Student: The target is a KOW domain-containing protein from Bradyrhizobium: MSGSTQTNPRFPPGSRIQVKPTAGPRLAGKTGRVVGVGYYPKSLRVVLDGSKAPITLHADYVVVIDE

The starting nanobody is: EVQLVESGGGLVQPGGSLRLSCAASGFSISDFYFIHWVRRAPGKGEELVARIFPRFGYTYYADSVKGRFTISADISKNTAYLQMNSLRVEDTAVYYCARSYWYDLDSVSISGLDHWGQGTLVTVSS

Folding the sequences together gives this model.
């Protein structure tokens, strides 16, 4: 499994992100922190605020924000 | 109203091919949904066969079908497909198209399926 050690230079680990409205109503507006890349191309592993486990989002669904 | 309608099942000999269709209505398959093909063989539970996230074209296949089955989507027709090649007797099952609202692009769980089609029977027999 190579995805857990790779990074996305636009979204390095630790990046604060917010989920765009285009991701749908379940996730839109939620904030979190990048912990790595996902299995699929252009995907990111993210821990959302209030969650303990990472999920994978497409990079097009997030923007970098300030803390 | 959300509907999924499968078609294309039938009787086929081992080694043969079938193409299943899943016509969706009441939502766009390019929105926020996975489209799944799930099968149920006689006396067995539900098995995820293949899944697609049509917006990004991300696919997943069960090991038992990799290299033989291909899932695809035509967003303009709001329809997903399962091309089944090199069919085996153990592929005999009712095949269902189902959707789930996406949450984790890497998840392979079928616990979140909220709408199912009626199923289409595939029988692989000499």
């Amino acid at each position: 499994m190579s995805g857990s050690t790779q990074t996305n230079p636009r979204f390095p680990p630790g990046s604060r992100i917010q989920v765009k409205p285009t991701a749908g109503p379940r996730l839109a507006g939620k904030t979190g922190r990048v912990v790595g890349v996902g299995y699929y191309p252009k995907s990111l592993r993210v821990v959302l605020d209030g969650s303990k486990a990472p999920i994978t989002l497409h990079a097009d669904y997030v923007v970098v924000i300030d803390e | 109203e959300v509907q999924l309608v499968e078609s294309g099942g039938g009787l086929v000999q081992p080694g043969g091919s079938l193409r299943l269709s899943c016509a969706a209505s009441g939502f766009s398959i390019s929105d926020f949904y996975f489209i799944h093909w799930v099968r149920r063989a006689p006396g067995k539970g539900e098995e995820l066969v293949a899944r697609i996230f049509p917006r990004f074209g991300y696919t997943y296949y069960a090991d038992s079908v990799k290299g033989r089955f291909t899932i695809s989507a035509d967003i303009s027709k709001n329809t997903a497909y399962l091309q089944m090649n090199s069919l085996r007797v153990e592929d005999t099952a009712v095949y269902y198209c189902a959707r789930s609202y996406w949450y984790d692009l890497d998840s392979v769980s079928i616990s979140g399926l909220d709408h199912w089609g009626q199923g289409t029977l595939v029988t692989v027999s000499s």

Tutor: All structures and binding effects here are predictions, which only experiments could confirm.

Student: Numbering each chain sequentially, what does the nanobody substitution Phe32His do? This CDR1 phenylalanine rests against target Ala23, Gly24 and Pro25.

Tutor: Predicted affinity increases greatly, and this mutant becomes the baseline. Histidine touches target Ala23 and Tyr61 and hydrogen-bonds to Tyr61 and the Thr22 backbone. A compact polar ring seems to suit these partners.

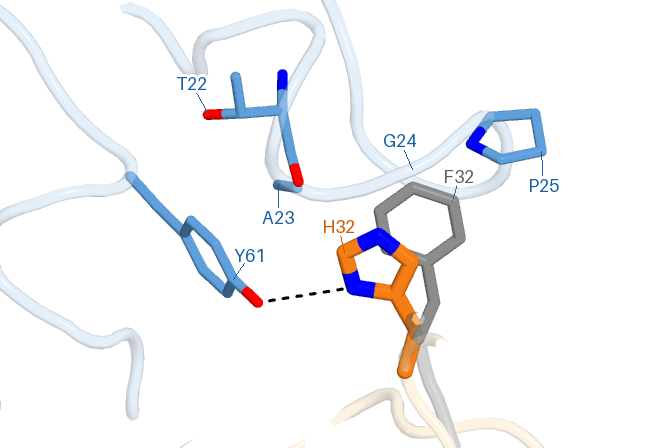
Phe32His is shown with the old side chain gray, the new one orange, and target Thr22, Ala23, Gly24, Pro25 and Tyr61 blue. The close-ups each come from a single predicted structure, whose polar contacts are dashed; the text goes by what most predictions agree on, which may be fewer bonds.

Student: What about Trp102Pro + Asp106Glu in CDR3? Tryptophan contacts target Ala23, Leu27, Leu57 and Tyr61, while aspartate hydrogen-bonds to target Thr56 and the Tyr39 backbone.

Tutor: The calculation favors the pair, so both carry forward. Proline keeps only the Tyr61 contact, while glutamate retains both bonds and reaches target Tyr40. Binder Phe53 now meets Tyr61, though binder His32 loses its Thr22 bond. Loop stiffening or longer reach may help, but this mutant cannot separate them.

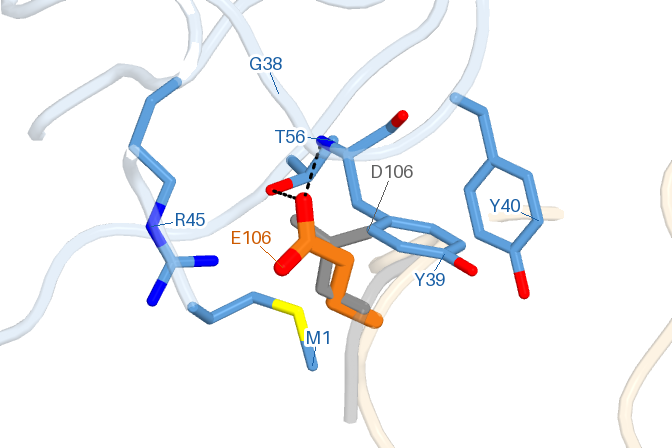
Asp106Glu is shown with target Tyr39, Tyr40, Arg45 and Thr56.

Student: And Leu105Asn? This CDR3 leucine sits against target Tyr40, Thr56, Leu57 and His58, bonding backbone to backbone with Thr56.

Tutor: Predicted affinity decreases sharply. No reliable bound arrangement emerges, so the new contacts are unknown. Asparagine probably cannot replace leucine's hydrophobic packing.

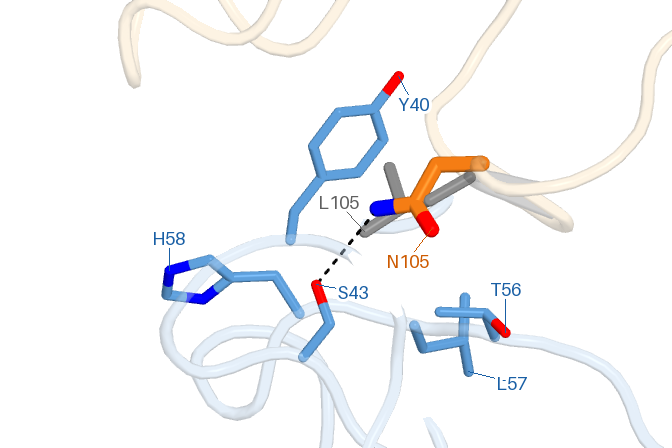
Leu105Asn appears beside target Tyr40, Thr56, Leu57 and His58.

Student: How does Phe56Arg + Leu105Ile fare? It changes that same leucine and a CDR2 ring lying against target His58 and Tyr61.

Tutor: It is strongly disfavored by the calculation. Arginine hydrogen-bonds to His58 and forms a salt bridge with target Asp60, but leaves Tyr61. Isoleucine loses target Leu57 and His58. Lost packing at either site could be responsible.

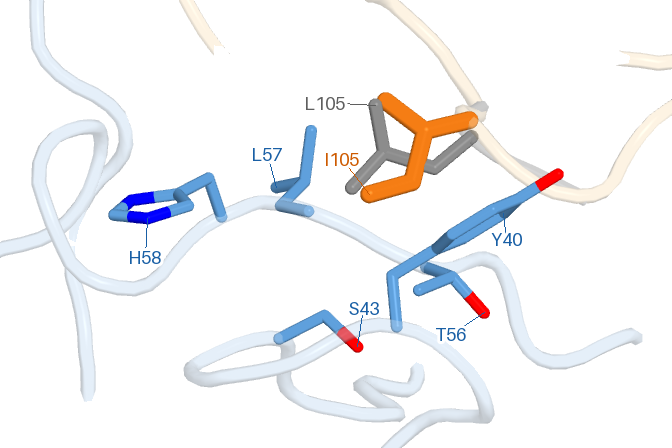
Leu105Ile is drawn with target Tyr40, Thr56, Leu57 and His58.

Student: What of Tyr101Leu + Leu105Ile? The CDR3 tyrosine covers target Ala23, Gly24 and Pro25, and the leucine lies along target Thr56 to His58.

Tutor: Together they are predicted to destabilize the complex substantially. Leucine at 101 only grazes the tyrosine's patch, and isoleucine again misses Leu57 and His58. Both losses may contribute.

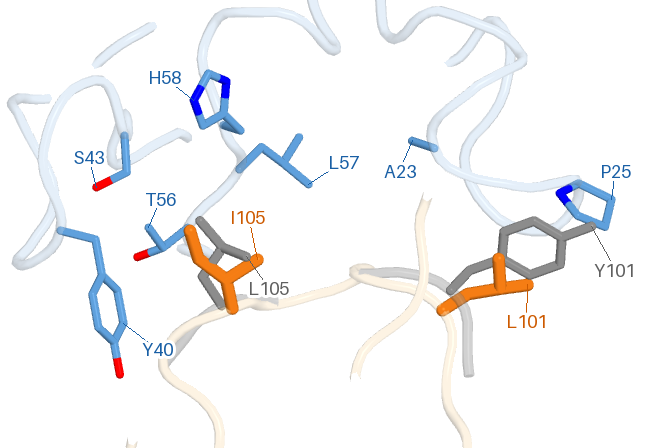
Tyr101Leu + Leu105Ile is shown with target Ala23, Pro25, Tyr40 and Thr56 to His58.

Student: And Tyr103Ile? This CDR3 tyrosine touches target Ala23, Gly24, Arg26 and Leu27, and hydrogen-bonds to the Arg26 backbone.

Tutor: Predicted affinity decreases. Isoleucine retains only Leu27, presumably because it lacks both the ring's reach and a polar group for Arg26.

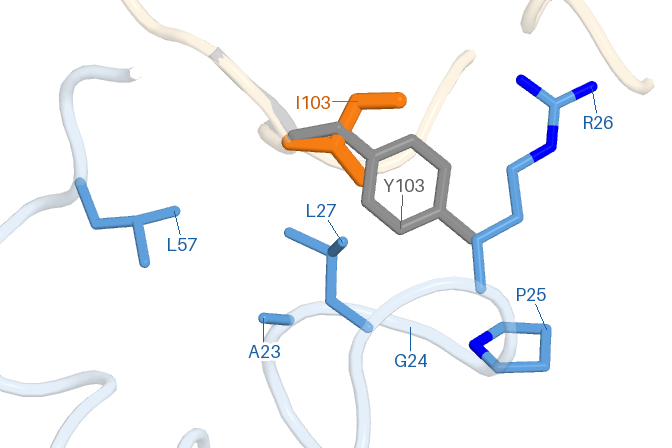
Tyr103Ile appears with target Ala23 to Leu27.

Student: What happens with His32Thr + Leu105Val? Histidine currently touches target Thr22 and bonds to Tyr61, while leucine spans target Tyr40 and Thr56 to His58.

Tutor: The calculation heavily disfavors this mutant. Threonine bonds to Tyr61 and the Thr22 backbone, but valine loses Leu57 and His58, and binder Tyr58 loses its bond to His58. That makes valine the likelier cause, although neither substitution is isolated.

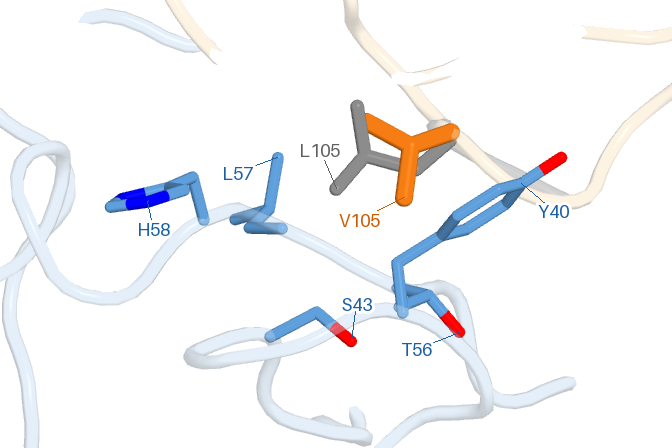
Leu105Val is shown beside target Tyr40, Thr56, Leu57 and His58.

Student: How about His32Tyr, at that same contact with target Thr22 and Tyr61?

Tutor: It is predicted to destabilize the complex. Tyrosine touches target Ala23 and Tyr61 without histidine's hydrogen bond. Binder Arg55 gains a bond to Tyr61, but binder Phe53 and Pro102 lose contact with it. Like phenylalanine, tyrosine may be too bulky here.

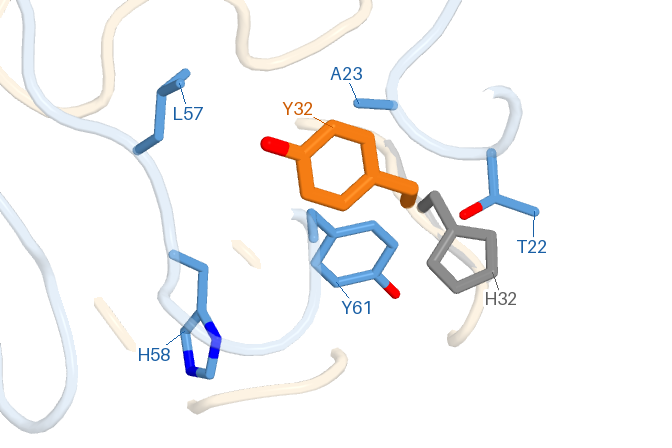
His32Tyr is drawn with target Thr22, Ala23 and Tyr61.

Student: What does Tyr103Asp do, replacing the ring that touches target Ala23, Gly24, Arg26 and Leu27?

Tutor: Predicted affinity is essentially unchanged, and the baseline keeps tyrosine. Aspartate holds on to Leu27 and forms a salt bridge with Arg26, which plausibly offsets the lost packing.

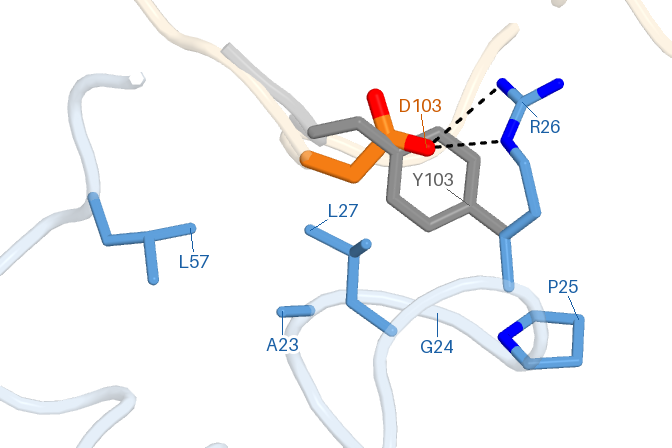
Tyr103Asp appears beside target Ala23 to Leu27.

Student: And Gly112Asp? This CDR3 glycine has no consistent contact with the target.

Tutor: Predicted affinity increases, and the substitution joins the baseline. Aspartate forms a salt bridge with target Arg26. The benefit probably comes from adding a charge pair while binder Tyr103 stays in place.

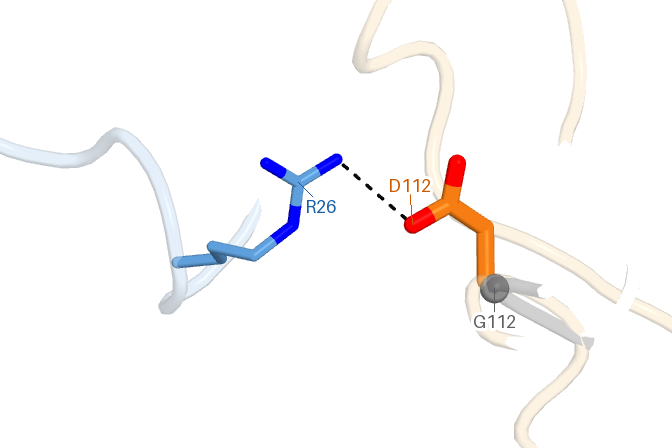
Gly112Asp is shown with target Arg26.

Student: What about Arg55Phe in CDR2, where arginine just brushes target Tyr61?

Tutor: The calculation disfavors it. Phenylalanine finds no lasting contact with the target, and so small a change in contacts does not explain the result.

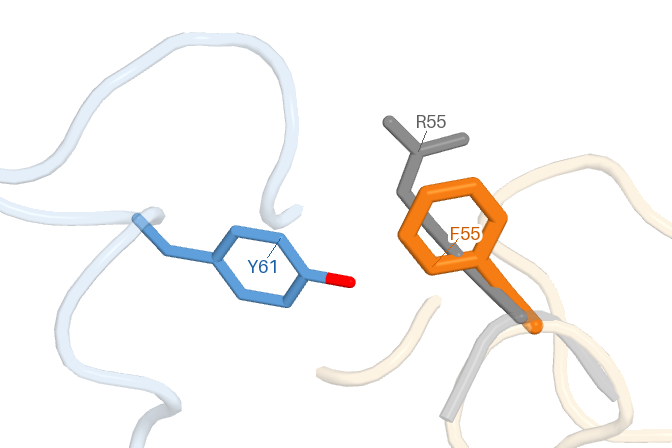
Arg55Phe is drawn with target Tyr61.

Student: How does Tyr103Phe fare, given tyrosine's packing and its bond to the target Arg26 backbone?

Tutor: There is a decrease in predicted affinity. Phenylalanine touches the same target residues but makes no hydrogen bond, suggesting that the hydroxyl matters.

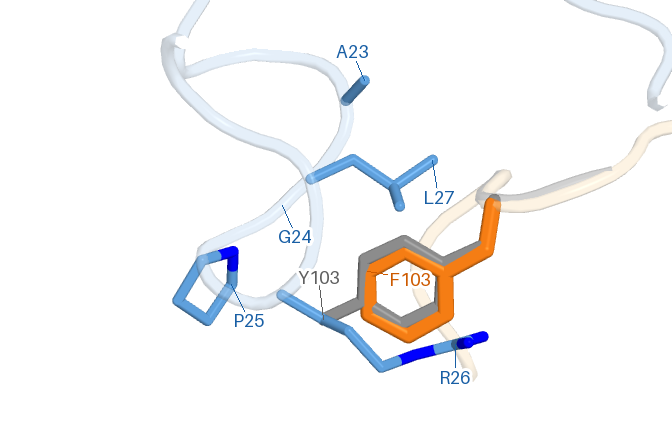
Tyr103Phe appears with target Ala23 to Leu27.

Student: And Tyr103Phe + Glu106Asp? Alongside that tyrosine, it changes the glutamate contacting target Tyr39, Tyr40 and Thr56.

Tutor: Predicted affinity decreases steeply. Phenylalanine again lacks the hydrogen bond. Aspartate keeps Thr56 and gains a salt bridge with target Arg45, but loses Tyr39 and Tyr40. Since Tyr103Phe alone costs less, glutamate's reach seems worth more than that salt bridge.

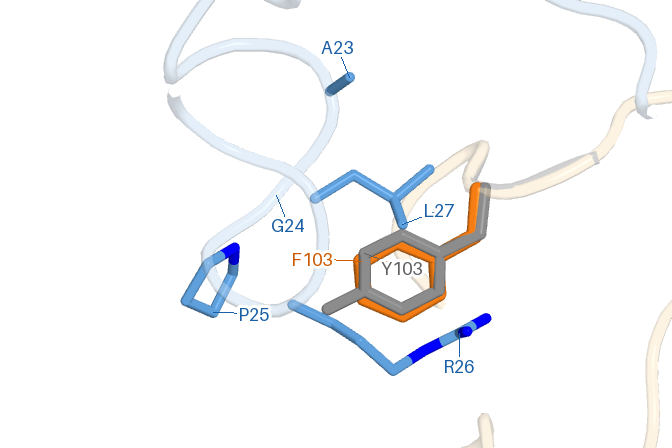
Tyr103Phe is shown beside target Ala23, Gly24, Pro25, Arg26 and Leu27.

Student: What does Leu105Tyr do where leucine meets target Tyr40, Thr56, Leu57 and His58?

Tutor: It is predicted to destabilize the complex greatly. Tyrosine preserves those contacts, but binder Phe53 and Pro102 lose target Tyr61, and binder Tyr103 loses target Ala23. The larger ring may push neighboring surfaces apart.

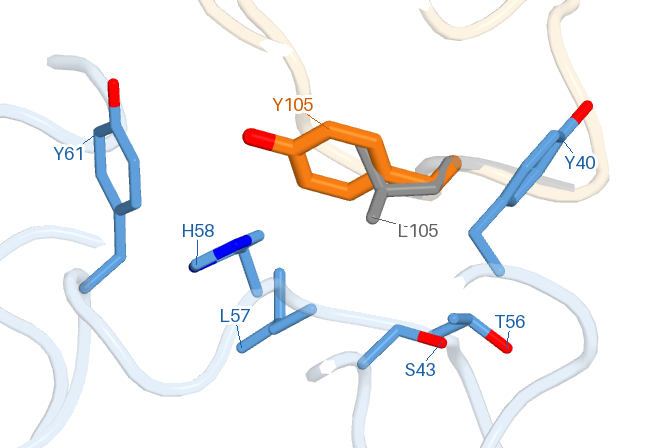
Leu105Tyr is drawn with target Tyr40, Thr56, Leu57, His58 and Tyr61.

Student: And Tyr101Glu, replacing the ring over target Ala23, Gly24 and Pro25?

Tutor: This mutant is strongly disfavored by the calculation. Glutamate hardly reaches that patch, and binder Pro102 and Tyr103 also lose contacts. A flexible, charged side chain appears poorly matched to this largely nonpolar surface.

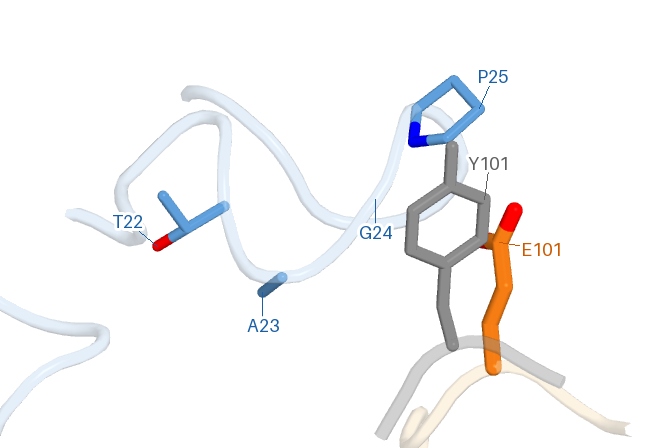
Tyr101Glu appears with target Thr22 to Pro25.

Student: What about Tyr101Phe + Tyr103Gln? Between them, these tyrosines cover target Ala23 to Leu27.

Tutor: Predicted affinity decreases. Phenylalanine preserves the contacts at 101. Glutamine bonds to target Arg26 and touches Leu27, but gives up Ala23 and Gly24. That loss may be the cause, though the two effects cannot be separated.

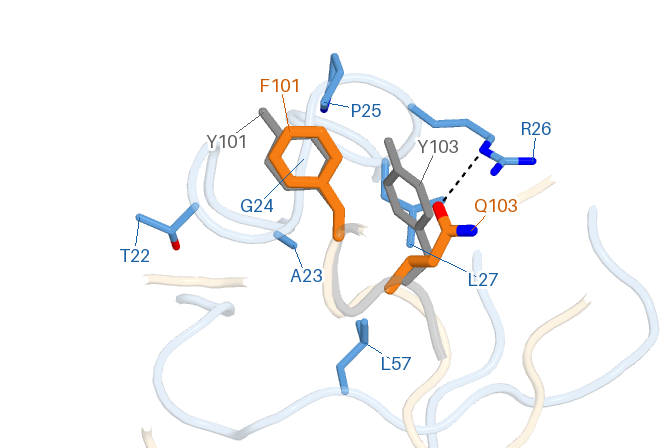
Tyr101Phe + Tyr103Gln is shown with target Thr22 to Leu27.

Student: Which design comes out best overall?

Tutor: The one carrying Phe32His + Trp102Pro + Asp106Glu + Gly112Asp, with a confidently modelled interface and far higher predicted affinity than the start: EVQLVESGGGLVQPGGSLRLSCAASGFSISDHYFIHWVRRAPGKGEELVARIFPRFGYTYYADSVKGRFTISADISKNTAYLQMNSLRVEDTAVYYCARSYPYDLESVSISDLDHWGQGTLVTVSS

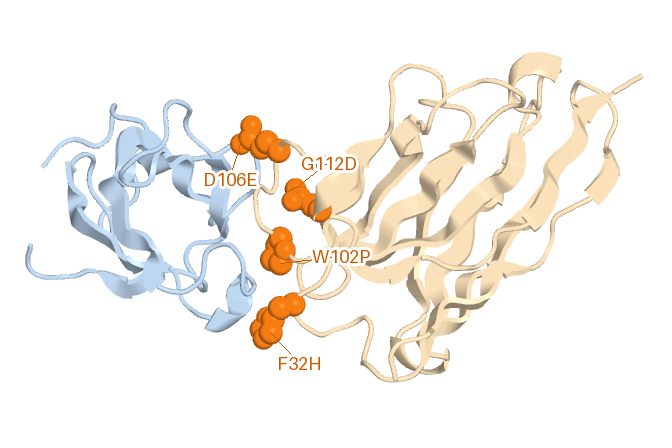
The whole final complex shows the target in pale blue, the binder in pale orange, and side chains differing from the start as orange spheres.

Student: So what does this target want from a binder?

Tutor: The predictions favor leucine at binder position 105, fitted against the target strand from Thr56 to His58. They favor an aromatic ring at 101 over target Ala23 to Pro25, and tyrosine at 103 for both packing and a hydrogen bond, although aspartate there does about as well.

Around that core, they favor histidine at 32 bonding to target Tyr61, glutamate at 106 reaching target Tyr39 and Tyr40, and aspartate at 112 pairing with target Arg26. Proline fits at 102, though its own contribution is unresolved. In CDR2, binder Phe56 and Tyr58 supply rings against target His58, and arginine is preferred to phenylalanine at 55.

The calculations argue against polar, bulky or probably beta-branched residues at 105, glutamate at 101, larger rings at 32, and purely hydrophobic side chains at 103. New salt bridges look most useful when they leave the main packing intact.